# A Nanobody on an NAD(P)-Binding Domain Protein: Reading the Interface Edit by Edit

The most distinctive residue of this site is a lysine. It sits in a helix of the target, near a run of greasy residues, and the starting binder surrounds it with acidic side chains. The target is an NAD(P)-binding domain-containing protein from Flavobacterium, and the binder is a nanobody, a single antibody domain. Every structure and every outcome below is a computed estimate that only experiment could confirm.

Target sequence: MKIGVIGISSLTLELACRASEAGYEVIINNPRGGSLIKEAVKKIEPNARIGTLEEAASAEIVLLFLAKDDLENVIQSLPDMTGKIVVHTSGLIFDPHLLLSGITNAMTYKITASLLPQAHVVNCSIQSNLSQNRPLL

Starting binder sequence: QVQLVESGGGLVQAGGSLRLSCAASGSTISTYALGWYRQAPGKQRDFLAVIDSDGDPDYADSVKGRFTISRDNAKNTAYLQMNSLKVEDTAVYYCAAVNERNYEKEYWGQGTQVTVSS

The predicted pose of the binder on its target:
């Protein structure tokens, strides 16, 4: 079973690492490119590799982390995503002090879902824990 | 790295209007979402409004229809127009920003006081 990762964040790399450890084939594409990703992917080889956008999108489950200004361009370049599971993520690790980041993730999730109406788009949102003694500022 | 400075706060009578500004420096805001929050003494910081980099806004239910967020990227500034002000709108108002290319860091202003008298 293949898992595609389009876009790199601390969260998508952690998920890719766990999927690779579980024996899934993981195909990673960073739409903006860059050599920064090579070292991270080497740690989870041979079950993970860098691939093209189309190779990553060929998986049944696709993790999607895109800068907002890349959403439309990258999603329009995808193959037919009908029936695929697309996990939208802002790339955030759980941090309840990131108030605005959680709201903006919900806004970009709506955009992603609107651009992929025939896919099963799931939002990987931050779970805010406001029950603790969190400073007000 | 972005620094945010709020201005335009002050004393206003109930039913009045006030326009807050959030001037950004250190980076352009073209890839940033900007938001407004407020905090009354002894209360949690409340979300009011957000505007994304495309200029699409969203609002808390408590202020929808009375408050309008906007942005002017050429002036590197976001705005909050507050109409039909109520005494319960009295608070310190904060501007916040997050880069839509990297959501892991949030930037906050020091706040501006808004006081609504009856």
């Amino acid at each position: 079973m293949k898992i595609g990762v389009i876009g790199i964040s601390s969260l998508t790399l952690e998920l890719a690492c766990r999927a690779s450890e579980a024996g899934y084939e993981v195909i990673i594409n960073n739409p903006r490119g860059g050599s920064l990703i090579k070292e991270a992917v080497k740690k989870i080889e041979p079950n993970a590799r860098i691939g093209t956008l189309e190779e990553a999108a060929s998986a049944e489950i696709v993790l999607l982390f895109l800068a907002k200004d890349d959403l439309e361009n990258v999603i329009q370049s995808l193959p037919d995503m009908t029936g695929k599971i697309v996990v939208h993520t802002s790339g955030l690790i759980f941090d309840p002090h990131l108030l605005l980041s959680g709201i903006t993730n919900a806004m970009t999730y709506k955009i992603t879902a609107s651009l992929l109406p025939q896919a099963h788009v799931v939002n990987c949102s931050i779970q805010s824990n406001l029950s603790q003694n969190r400073p007000l500022l | 790295q972005v620094q945010l400075v709020e201005s335009g706060g002050g004393l206003v009578q109930a039913g009045g209007s006030l326009r807050l500004s959030c001037a950004a420096s250190g980076s352009t805001i073209s890839t940033y979402a900007l938001g407004w929050y407020r905090q009354a003494p002894g209360k949690q910081r409340d979300f009011l409004a957000v505007i994304d980099s495309d200029g699409d806004p969203d609002y808390a239910d408590s202020v929808k229809g009375r408050f309008t967020i906007s942005r002017d990227n050429a002036k590197n500034t976001a705005y909050l127009q507050m109409n039909s002000l109520k005494v319960e709108d009295t608070a310190v108002y904060y501007c916040a920003a997050v880069n839509e290319r990297n959501y892991e860091k949030e930037y906050w202003g020091q706040g501006t006081q808004v006081t609504v008298s009856s």

Residues are numbered sequentially along each chain, not by an antibody scheme.

The lysine is the target's Lys68. In the starting model, the binder's Asp52 and Asp54 form salt bridges with it, and Glu100 packs on it while pairing with it backbone to backbone. The greasy run is the target's Leu98, Leu99 and Leu100, met by the binder's Tyr37, Val50, Val98 and Trp108. The binder's Glu106 hydrogen-bonds through its side chain to the backbone of Leu99, Leu100 and Ser101, and Tyr103 packs on Ser90, Leu92 and Thr104. This starting binder is the first reference. Each design is compared with the reference of the moment, and replaces it only if predicted to be better.

## 1. Positions 56, 100 and 103

Relative to the reference, aspartate 56 to glutamate, glutamate 100 to lysine and tyrosine 103 to arginine together make the predicted interaction with the target much weaker. The reference is unchanged. Asp56 makes only slight contact with the target's Met107, so little is visibly at stake there. Glu100 lies against Lys68, and Tyr103 packs on Ser90, Leu92 and Thr104. None of the new side chains is placed reliably. A likely contributor is charge: a lysine at 100 would set positive against positive at Lys68.

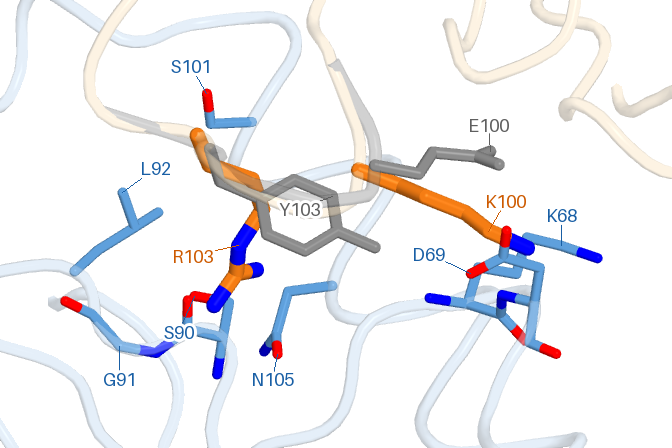
Tyrosine 103 to arginine and glutamate 100 to lysine, laid onto the earlier design's pose, with the old side chains in gray, the new in orange and target residues including Lys68, Asp69, Ser90 and Ser101 in blue. In every panel, a dashed line is a polar contact in that particular model; the text follows the consensus of the predictions, so the two can differ.

## 2. Positions 97, 103 and 104

The binder bearing alanine 97 to tyrosine, tyrosine 103 to glutamine and glutamate 104 to tyrosine is predicted to engage the target less tightly than the reference does, so the reference stays. Ala97 only grazes the target's Leu100, while Glu104 hydrogen-bonds to Ser10. Tyr103 has more to lose, since its ring packs on Ser90, Leu92 and Thr104. Glutamine has no ring to fill that space, which may explain part of the loss. The model cannot say where the replacements settle.

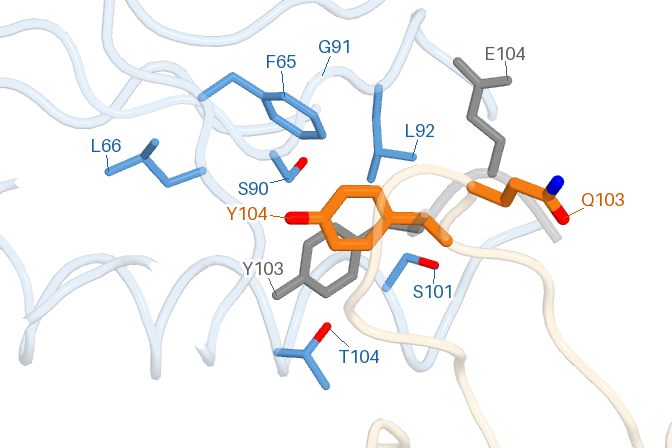
Tyrosine 103 to glutamine and glutamate 104 to tyrosine, laid onto the earlier design's pose, near the target's Phe65, Ser90, Leu92, Ser101 and Thr104.

## 3. Positions 98, 103 and 104

The variant with valine 98 to threonine, tyrosine 103 to threonine and glutamate 104 to threonine is predicted to leave this binder less able to bind the target. It is not carried forward. Val98 packs on the target's Leu100 and Thr104, Tyr103 covers Ser90 and Leu92, and Glu104 reaches Ser10. Threonine is close to valine in size but more polar, so it probably suits Leu100 less well. With three edits made at once, the loss cannot be assigned to any one of them.

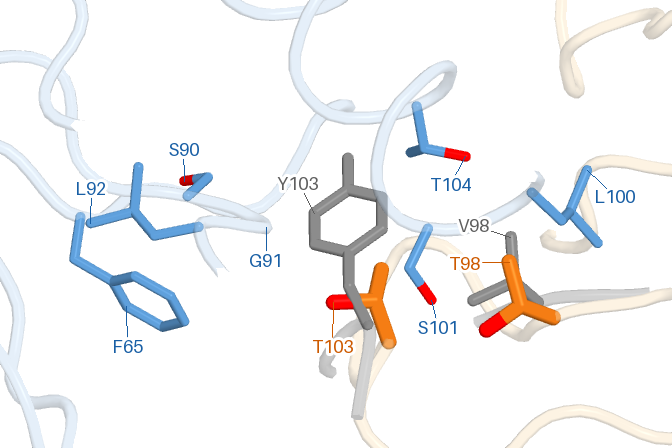
Valine 98 to threonine and tyrosine 103 to threonine, near the target's Phe65, Ser90, Leu92, Leu100, Ser101 and Thr104.

## 4. Positions 35, 100 and 104

The interaction made by the variant with glycine 35 to alanine, glutamate 100 to threonine and glutamate 104 to aspartate is predicted to lose much of its strength against the reference, which remains in place. Gly35 lies close to the target's Leu100 with little real contact, and Glu104 hydrogen-bonds to Ser10. Glu100 is the more engaged residue, packed on Lys68. Threonine is shorter and uncharged, so it would probably answer that lysine poorly. The new contacts themselves are not resolved.

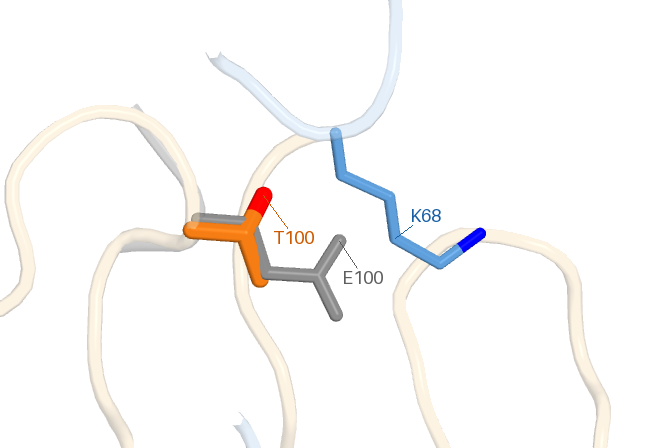
Glutamate 100 to threonine, laid onto the earlier design's pose, beside the target's Lys68.

## 5. Positions 103 and 106

Relative to the reference, tyrosine 103 to tryptophan together with glutamate 106 to asparagine makes the predicted interaction with the target weaker, and the reference is kept. Tryptophan preserves an aromatic ring where Tyr103 packs on Ser90, Leu92 and Thr104, but it is bulkier. Glu106 packs on the target's three leucines and hydrogen-bonds to the backbone of Leu99, Leu100 and Ser101. Asparagine is shorter and uncharged, and may not sustain that network. The pair does not show which edit costs more.

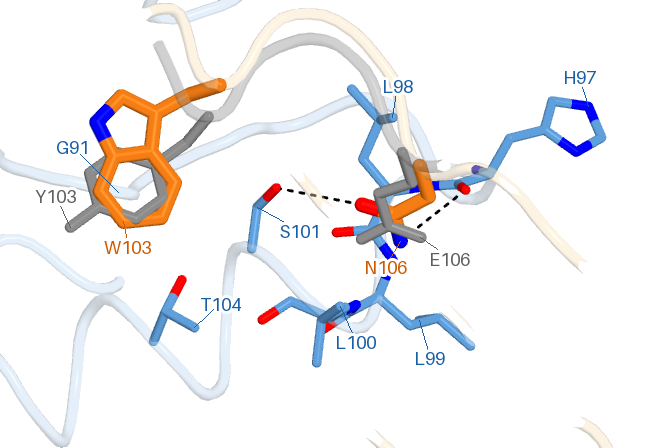
Tyrosine 103 to tryptophan and glutamate 106 to asparagine, near the target's Gly91, His97, Leu98, Leu99, Leu100, Ser101 and Thr104.

## 6. Positions 33 and 53

The binder bearing alanine 33 to glycine and serine 53 to alanine is predicted to engage the target far less tightly than the reference does. The reference therefore stands. Both edits trim small side chains. Ala33 packs on the target's Thr104, whereas Ser53 only brushes Lys68. Glycine takes away the methyl group that meets Thr104, a plausible source of some of the loss. Such modest contacts do not account for its full size.

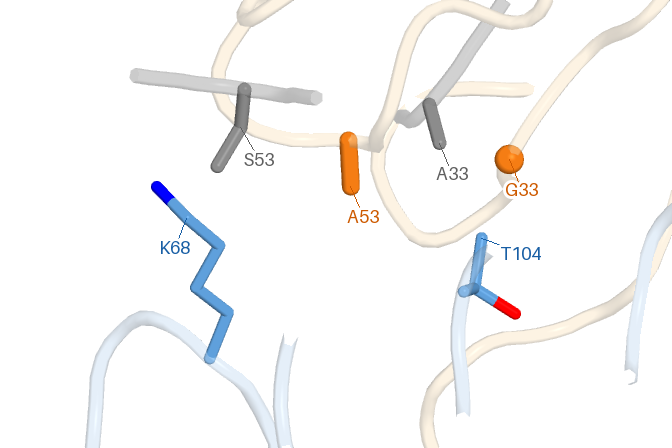
Alanine 33 to glycine and serine 53 to alanine, near the target's Lys68 and Thr104.

## 7. Positions 34, 50 and 106

The variant with leucine 34 to arginine, valine 50 to aspartate and glutamate 106 to glycine is predicted to leave this binder less able to bind the target, and is set aside. Leu34 makes slight contact with the target's Leu100. Val50 packs on Leu100, Ile103 and Met107, a greasy patch where aspartate's charge would probably be unwelcome. Glu106 would lose its whole side chain, and with it the hydrogen bonds to the leucine run and Ser101. The three effects cannot be separated here.

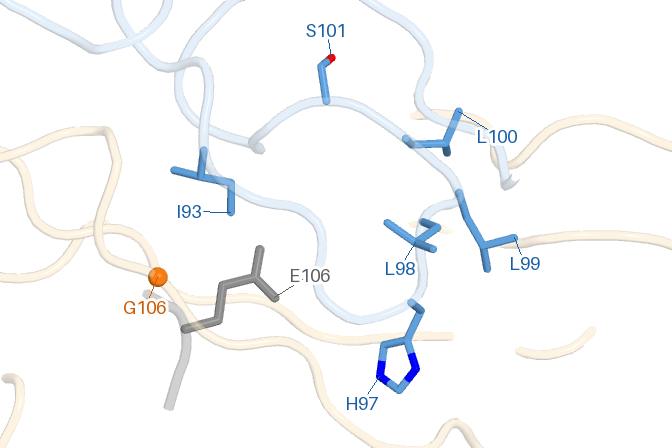
Glutamate 106 to glycine, near the target's Ile93, His97, Leu98, Leu99, Leu100 and Ser101.

## 8. Positions 54 and 106

The interaction made by the variant with aspartate 54 to proline and glutamate 106 to arginine is predicted to lose much of its strength against the reference, which is retained. In the reference, Asp54 forms a salt bridge with the target's Lys68, and Glu106 hydrogen-bonds to Leu99, Leu100 and Ser101. Proline has no charge with which to hold Lys68, so that salt bridge is probably gone. Arginine also reverses the charge at 106, but its new surroundings are not modelled with confidence.

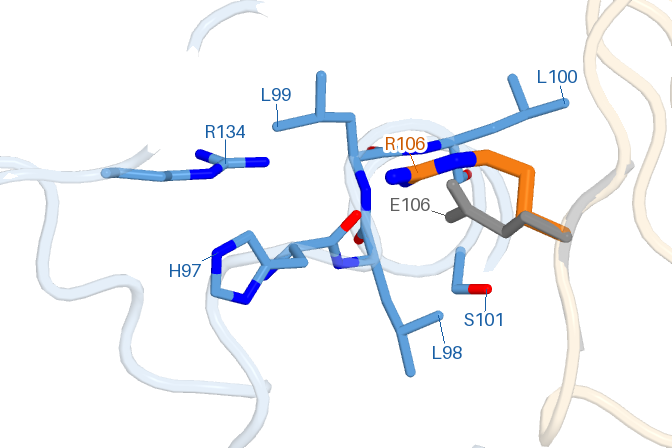
Glutamate 106 to arginine, laid onto the earlier design's pose, near the target's His97, Leu98, Leu99, Leu100, Ser101 and Arg134.

## 9. Positions 56, 58 and 98

Relative to the reference, aspartate 56 to isoleucine, aspartate 58 to glutamate and valine 98 to isoleucine together make the predicted interaction with the target stronger. This design becomes the new reference.

Position 56 still makes only slight contact with the target's Met107. At 58, aspartate merely grazed Met107 and Lys110, while glutamate packs on Met107 and forms a salt bridge with Lys110. The longer acid probably reaches that lysine better. Isoleucine 98 keeps its packing on Leu100 and exchanges Thr104 for Ser101. Elsewhere, Tyr103 gains packing on Phe65, but its backbone hydrogen bond to Ser101 disappears, as does the bond from Glu106 to the side chain of Ser101. The gain belongs to the set, not to any single edit.

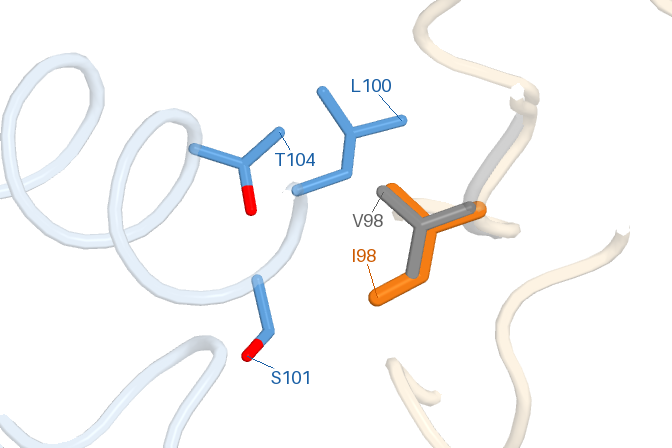
Valine 98 to isoleucine, near the target's Leu100, Ser101 and Thr104.

## 10. Positions 98, 103 and 106

The binder bearing isoleucine 98 to alanine, tyrosine 103 to leucine and glutamate 106 to leucine is predicted to engage the target far less tightly than the reference does, and the reference holds. Ile98 packs on the target's Leu100 and Ser101, and Tyr103 now lies on Phe65, Ser90 and Gly91. Glu106 still hydrogen-bonds to the backbone of Leu99, Leu100 and Ser101. Leucine's side chain cannot form hydrogen bonds, which probably contributes to the loss.

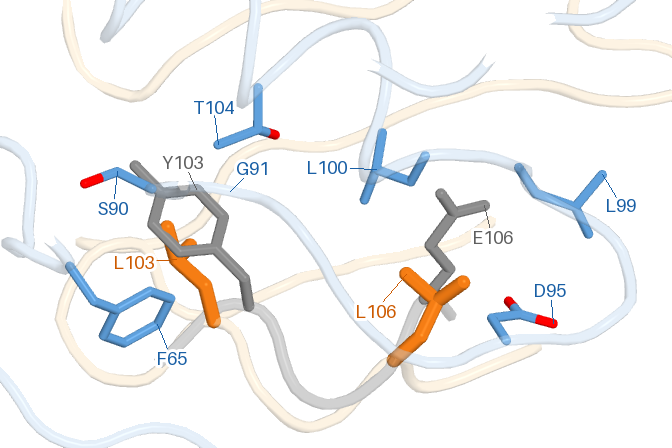
Tyrosine 103 to leucine and glutamate 106 to leucine, near the target's Phe65, Ser90, Gly91, Asp95, Leu99, Leu100 and Thr104.

## 11. Positions 35 and 100

The variant with glycine 35 to serine and glutamate 100 to aspartate is predicted to leave this binder much less able to bind the target. The reference does not change. Glu100 packs on Lys68, and aspartate keeps the negative charge on a shorter side chain. Reach, as well as charge, may therefore matter. Gly35 has only marginal contact with Leu100, yet serine adds bulk there, so the blame remains shared.

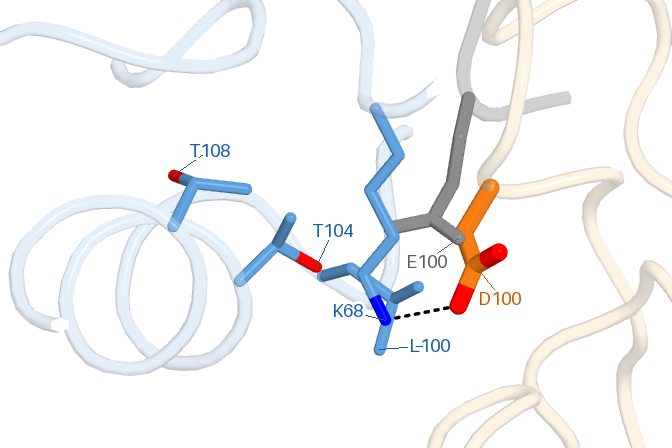
Glutamate 100 to aspartate, near the target's Lys68, Leu100, Thr104 and Thr108.

## 12. Positions 56, 58 and 103

The interaction made by the variant with isoleucine 56 to aspartate, glutamate 58 to aspartate and tyrosine 103 to phenylalanine is predicted to lose much of its strength against the reference, which is kept. The first two edits restore the starting residues. Glu58 packs on Met107 and bridges to Lys110, and the shorter aspartate probably reaches that lysine less well. Phenylalanine keeps the ring of Tyr103 without its hydroxyl, but the contacts show no specific role for that hydroxyl.

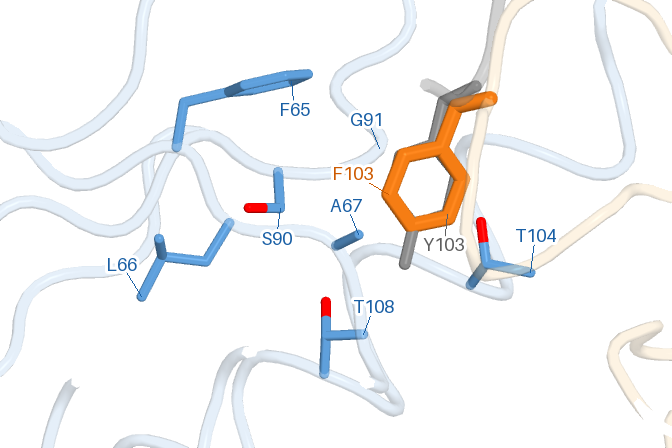
Tyrosine 103 to phenylalanine, near the target's Phe65, Leu66, Ala67, Ser90, Gly91, Thr104 and Thr108.

## 13. Positions 50 and 102

Relative to the reference, valine 50 to tyrosine with asparagine 102 to valine makes the predicted interaction with the target much weaker, so neither edit is carried forward. Val50 packs on the target's Leu100 and Ile103, while Asn102 only skims Phe65. Tyrosine is far larger than valine and may crowd a position that is already packed. The design does not show how valine 102 would behave by itself.

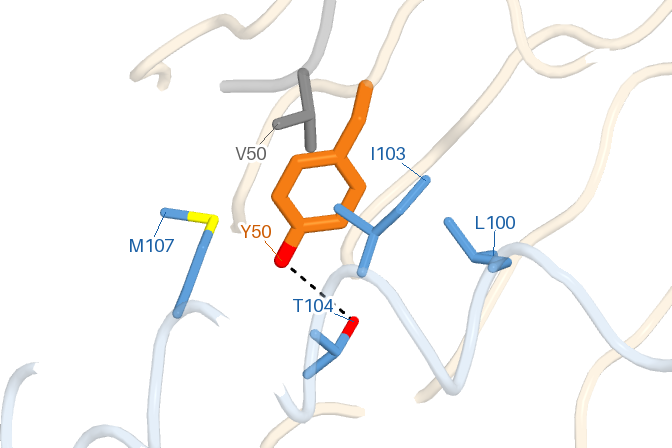
Valine 50 to tyrosine, near the target's Leu100, Ile103, Thr104 and Met107.

## 14. Positions 53 and 104

The binder bearing serine 53 to arginine and glutamate 104 to phenylalanine is predicted to engage the target far less tightly than the reference does, and the reference survives. Both original residues have light contacts in this reference: Ser53 with Lys68, and Glu104 with Ile93. Arginine would bring a second positive charge towards Lys68, a plausible source of repulsion. The sparse contacts leave the size of the loss largely unexplained.

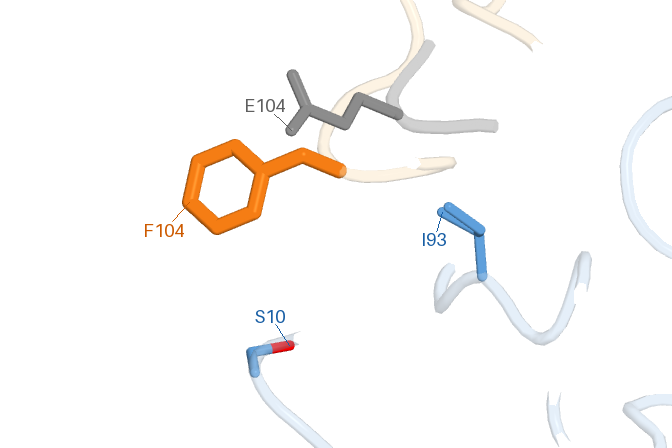
Glutamate 104 to phenylalanine, near the target's Ser10 and Ile93.

## 15. Positions 33, 56 and 96

The variant with alanine 33 to valine, isoleucine 56 to proline and alanine 96 to arginine is predicted to leave this binder much less able to bind the target. It is dropped. Ala33 lies lightly against Leu100 and Thr104, Ile56 against Met107, and Ala96 against Leu100. Arginine is long and charged, and probably fits poorly where a small alanine sits beside a leucine. The three edits are not tested apart.

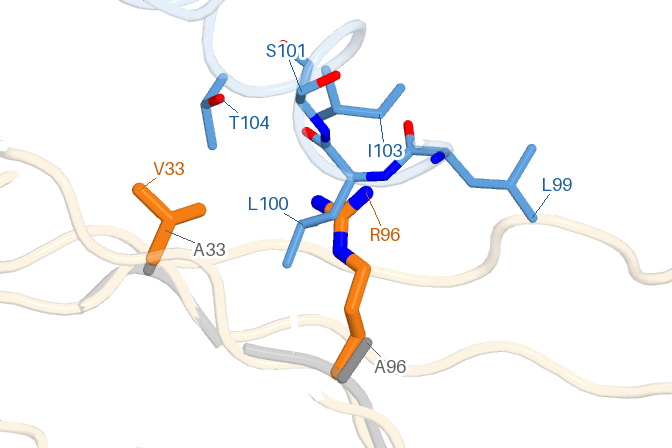
Alanine 96 to arginine and alanine 33 to valine, laid onto the earlier design's pose, near the target's Leu99, Leu100, Ser101, Ile103 and Thr104.

## 16. Positions 35, 100 and 103

The interaction made by the variant with glycine 35 to isoleucine, glutamate 100 to isoleucine and tyrosine 103 to leucine is predicted to lose much of its strength against the reference, which again remains. Gly35 is close to Leu100, Glu100 packs on Lys68, and Tyr103 packs on Phe65, Ser90 and Gly91. Isoleucine at 100 offers no charge to balance Lys68, a likely part of the problem. The other two edits may add to it.

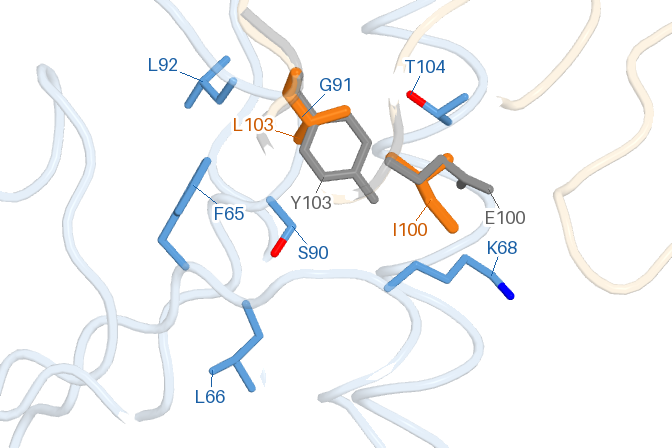
Tyrosine 103 to leucine and glutamate 100 to isoleucine, laid onto the earlier design's pose, near the target's Phe65, Leu66, Lys68, Ser90, Gly91, Leu92 and Thr104.

## 17. Positions 56 and 102

Relative to the reference, isoleucine 56 to valine with asparagine 102 to valine makes the predicted interaction with the target much stronger. The design becomes the reference.

The edited residues themselves show little change: position 56 still touches Met107 lightly, and position 102 still touches Phe65 lightly. Valine is less polar than asparagine, which may suit the neighbouring phenylalanine. Elsewhere, Arg101 gains packing on Arg32, and the backbone of Glu106 gains a hydrogen bond to Asp95, although this brings two negative charges close together. Tyr103 gives up its packing on Ser90. These mixed shifts do not fully explain so large a gain, and the two edits are not separated.

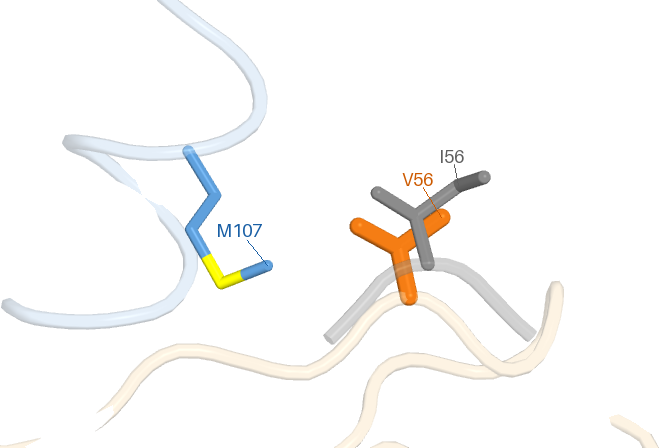
Isoleucine 56 to valine, near the target's Met107.

## The best design

The last reference is the best design overall, and is predicted to bind far better than the starting binder. It carries valine 56, glutamate 58, isoleucine 98 and valine 102. Its modelled interface is held with moderate confidence.

Final binder sequence: QVQLVESGGGLVQAGGSLRLSCAASGSTISTYALGWYRQAPGKQRDFLAVIDSDGVPEYADSVKGRFTISRDNAKNTAYLQMNSLKVEDTAVYYCAAINERVYEKEYWGQGTQVTVSS

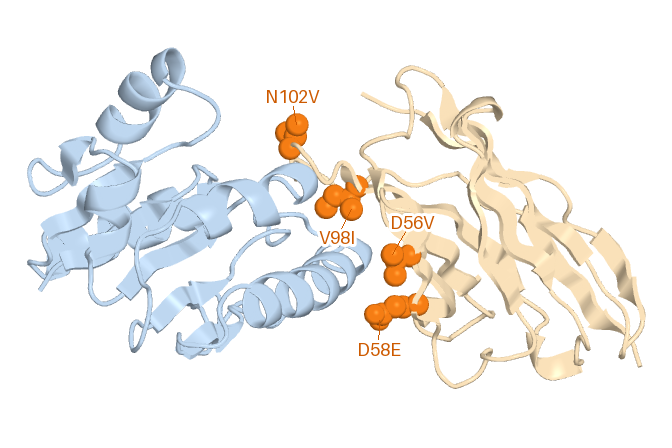
The whole final complex, with the target in pale blue, the binder in pale orange and the side chains that differ from the start as orange spheres.

## What this target wants from a binder

The predictions favor acids facing the target's lysines. Asp52 and Asp54 bridge to Lys68, Glu100 packs on it, and Glu58 bridges to Lys110. At 100, lysine, threonine, aspartate and isoleucine all appear in weaker designs, which suggests that both charge and length count, though each came with other edits.

They also favor compact, greasy side chains over Leu100 and its neighbours. Valine 50 sits in designs that hold up, while aspartate and tyrosine there do not. Valine 102 occurs both in the losing design with tyrosine 50 and in the best design, which casts suspicion on the tyrosine. At 98, isoleucine belongs to the improved set, while threonine and alanine appear in losing ones. Small residues at 33 and 35 look best left alone, since every replacement tried there came in a weaker design.

Glutamate 106 is best kept for its hydrogen bonds along the leucine run and Ser101: asparagine, glycine, arginine and leucine all accompany losses. Tyrosine 103 also looks worth keeping. No substitute, not even phenylalanine or tryptophan, appears in an improved design, but none was tried alone.

Position 56 touches the target only lightly, yet the improved designs carry isoleucine and then valine there. Its contacts do not explain why.

The predictions therefore advise against placing positive charge near Lys68, removing the acids that face it, or putting charge or excess bulk into the greasy patch. Because most edits were tested in groups, these are leanings to test one at a time, not settled rules.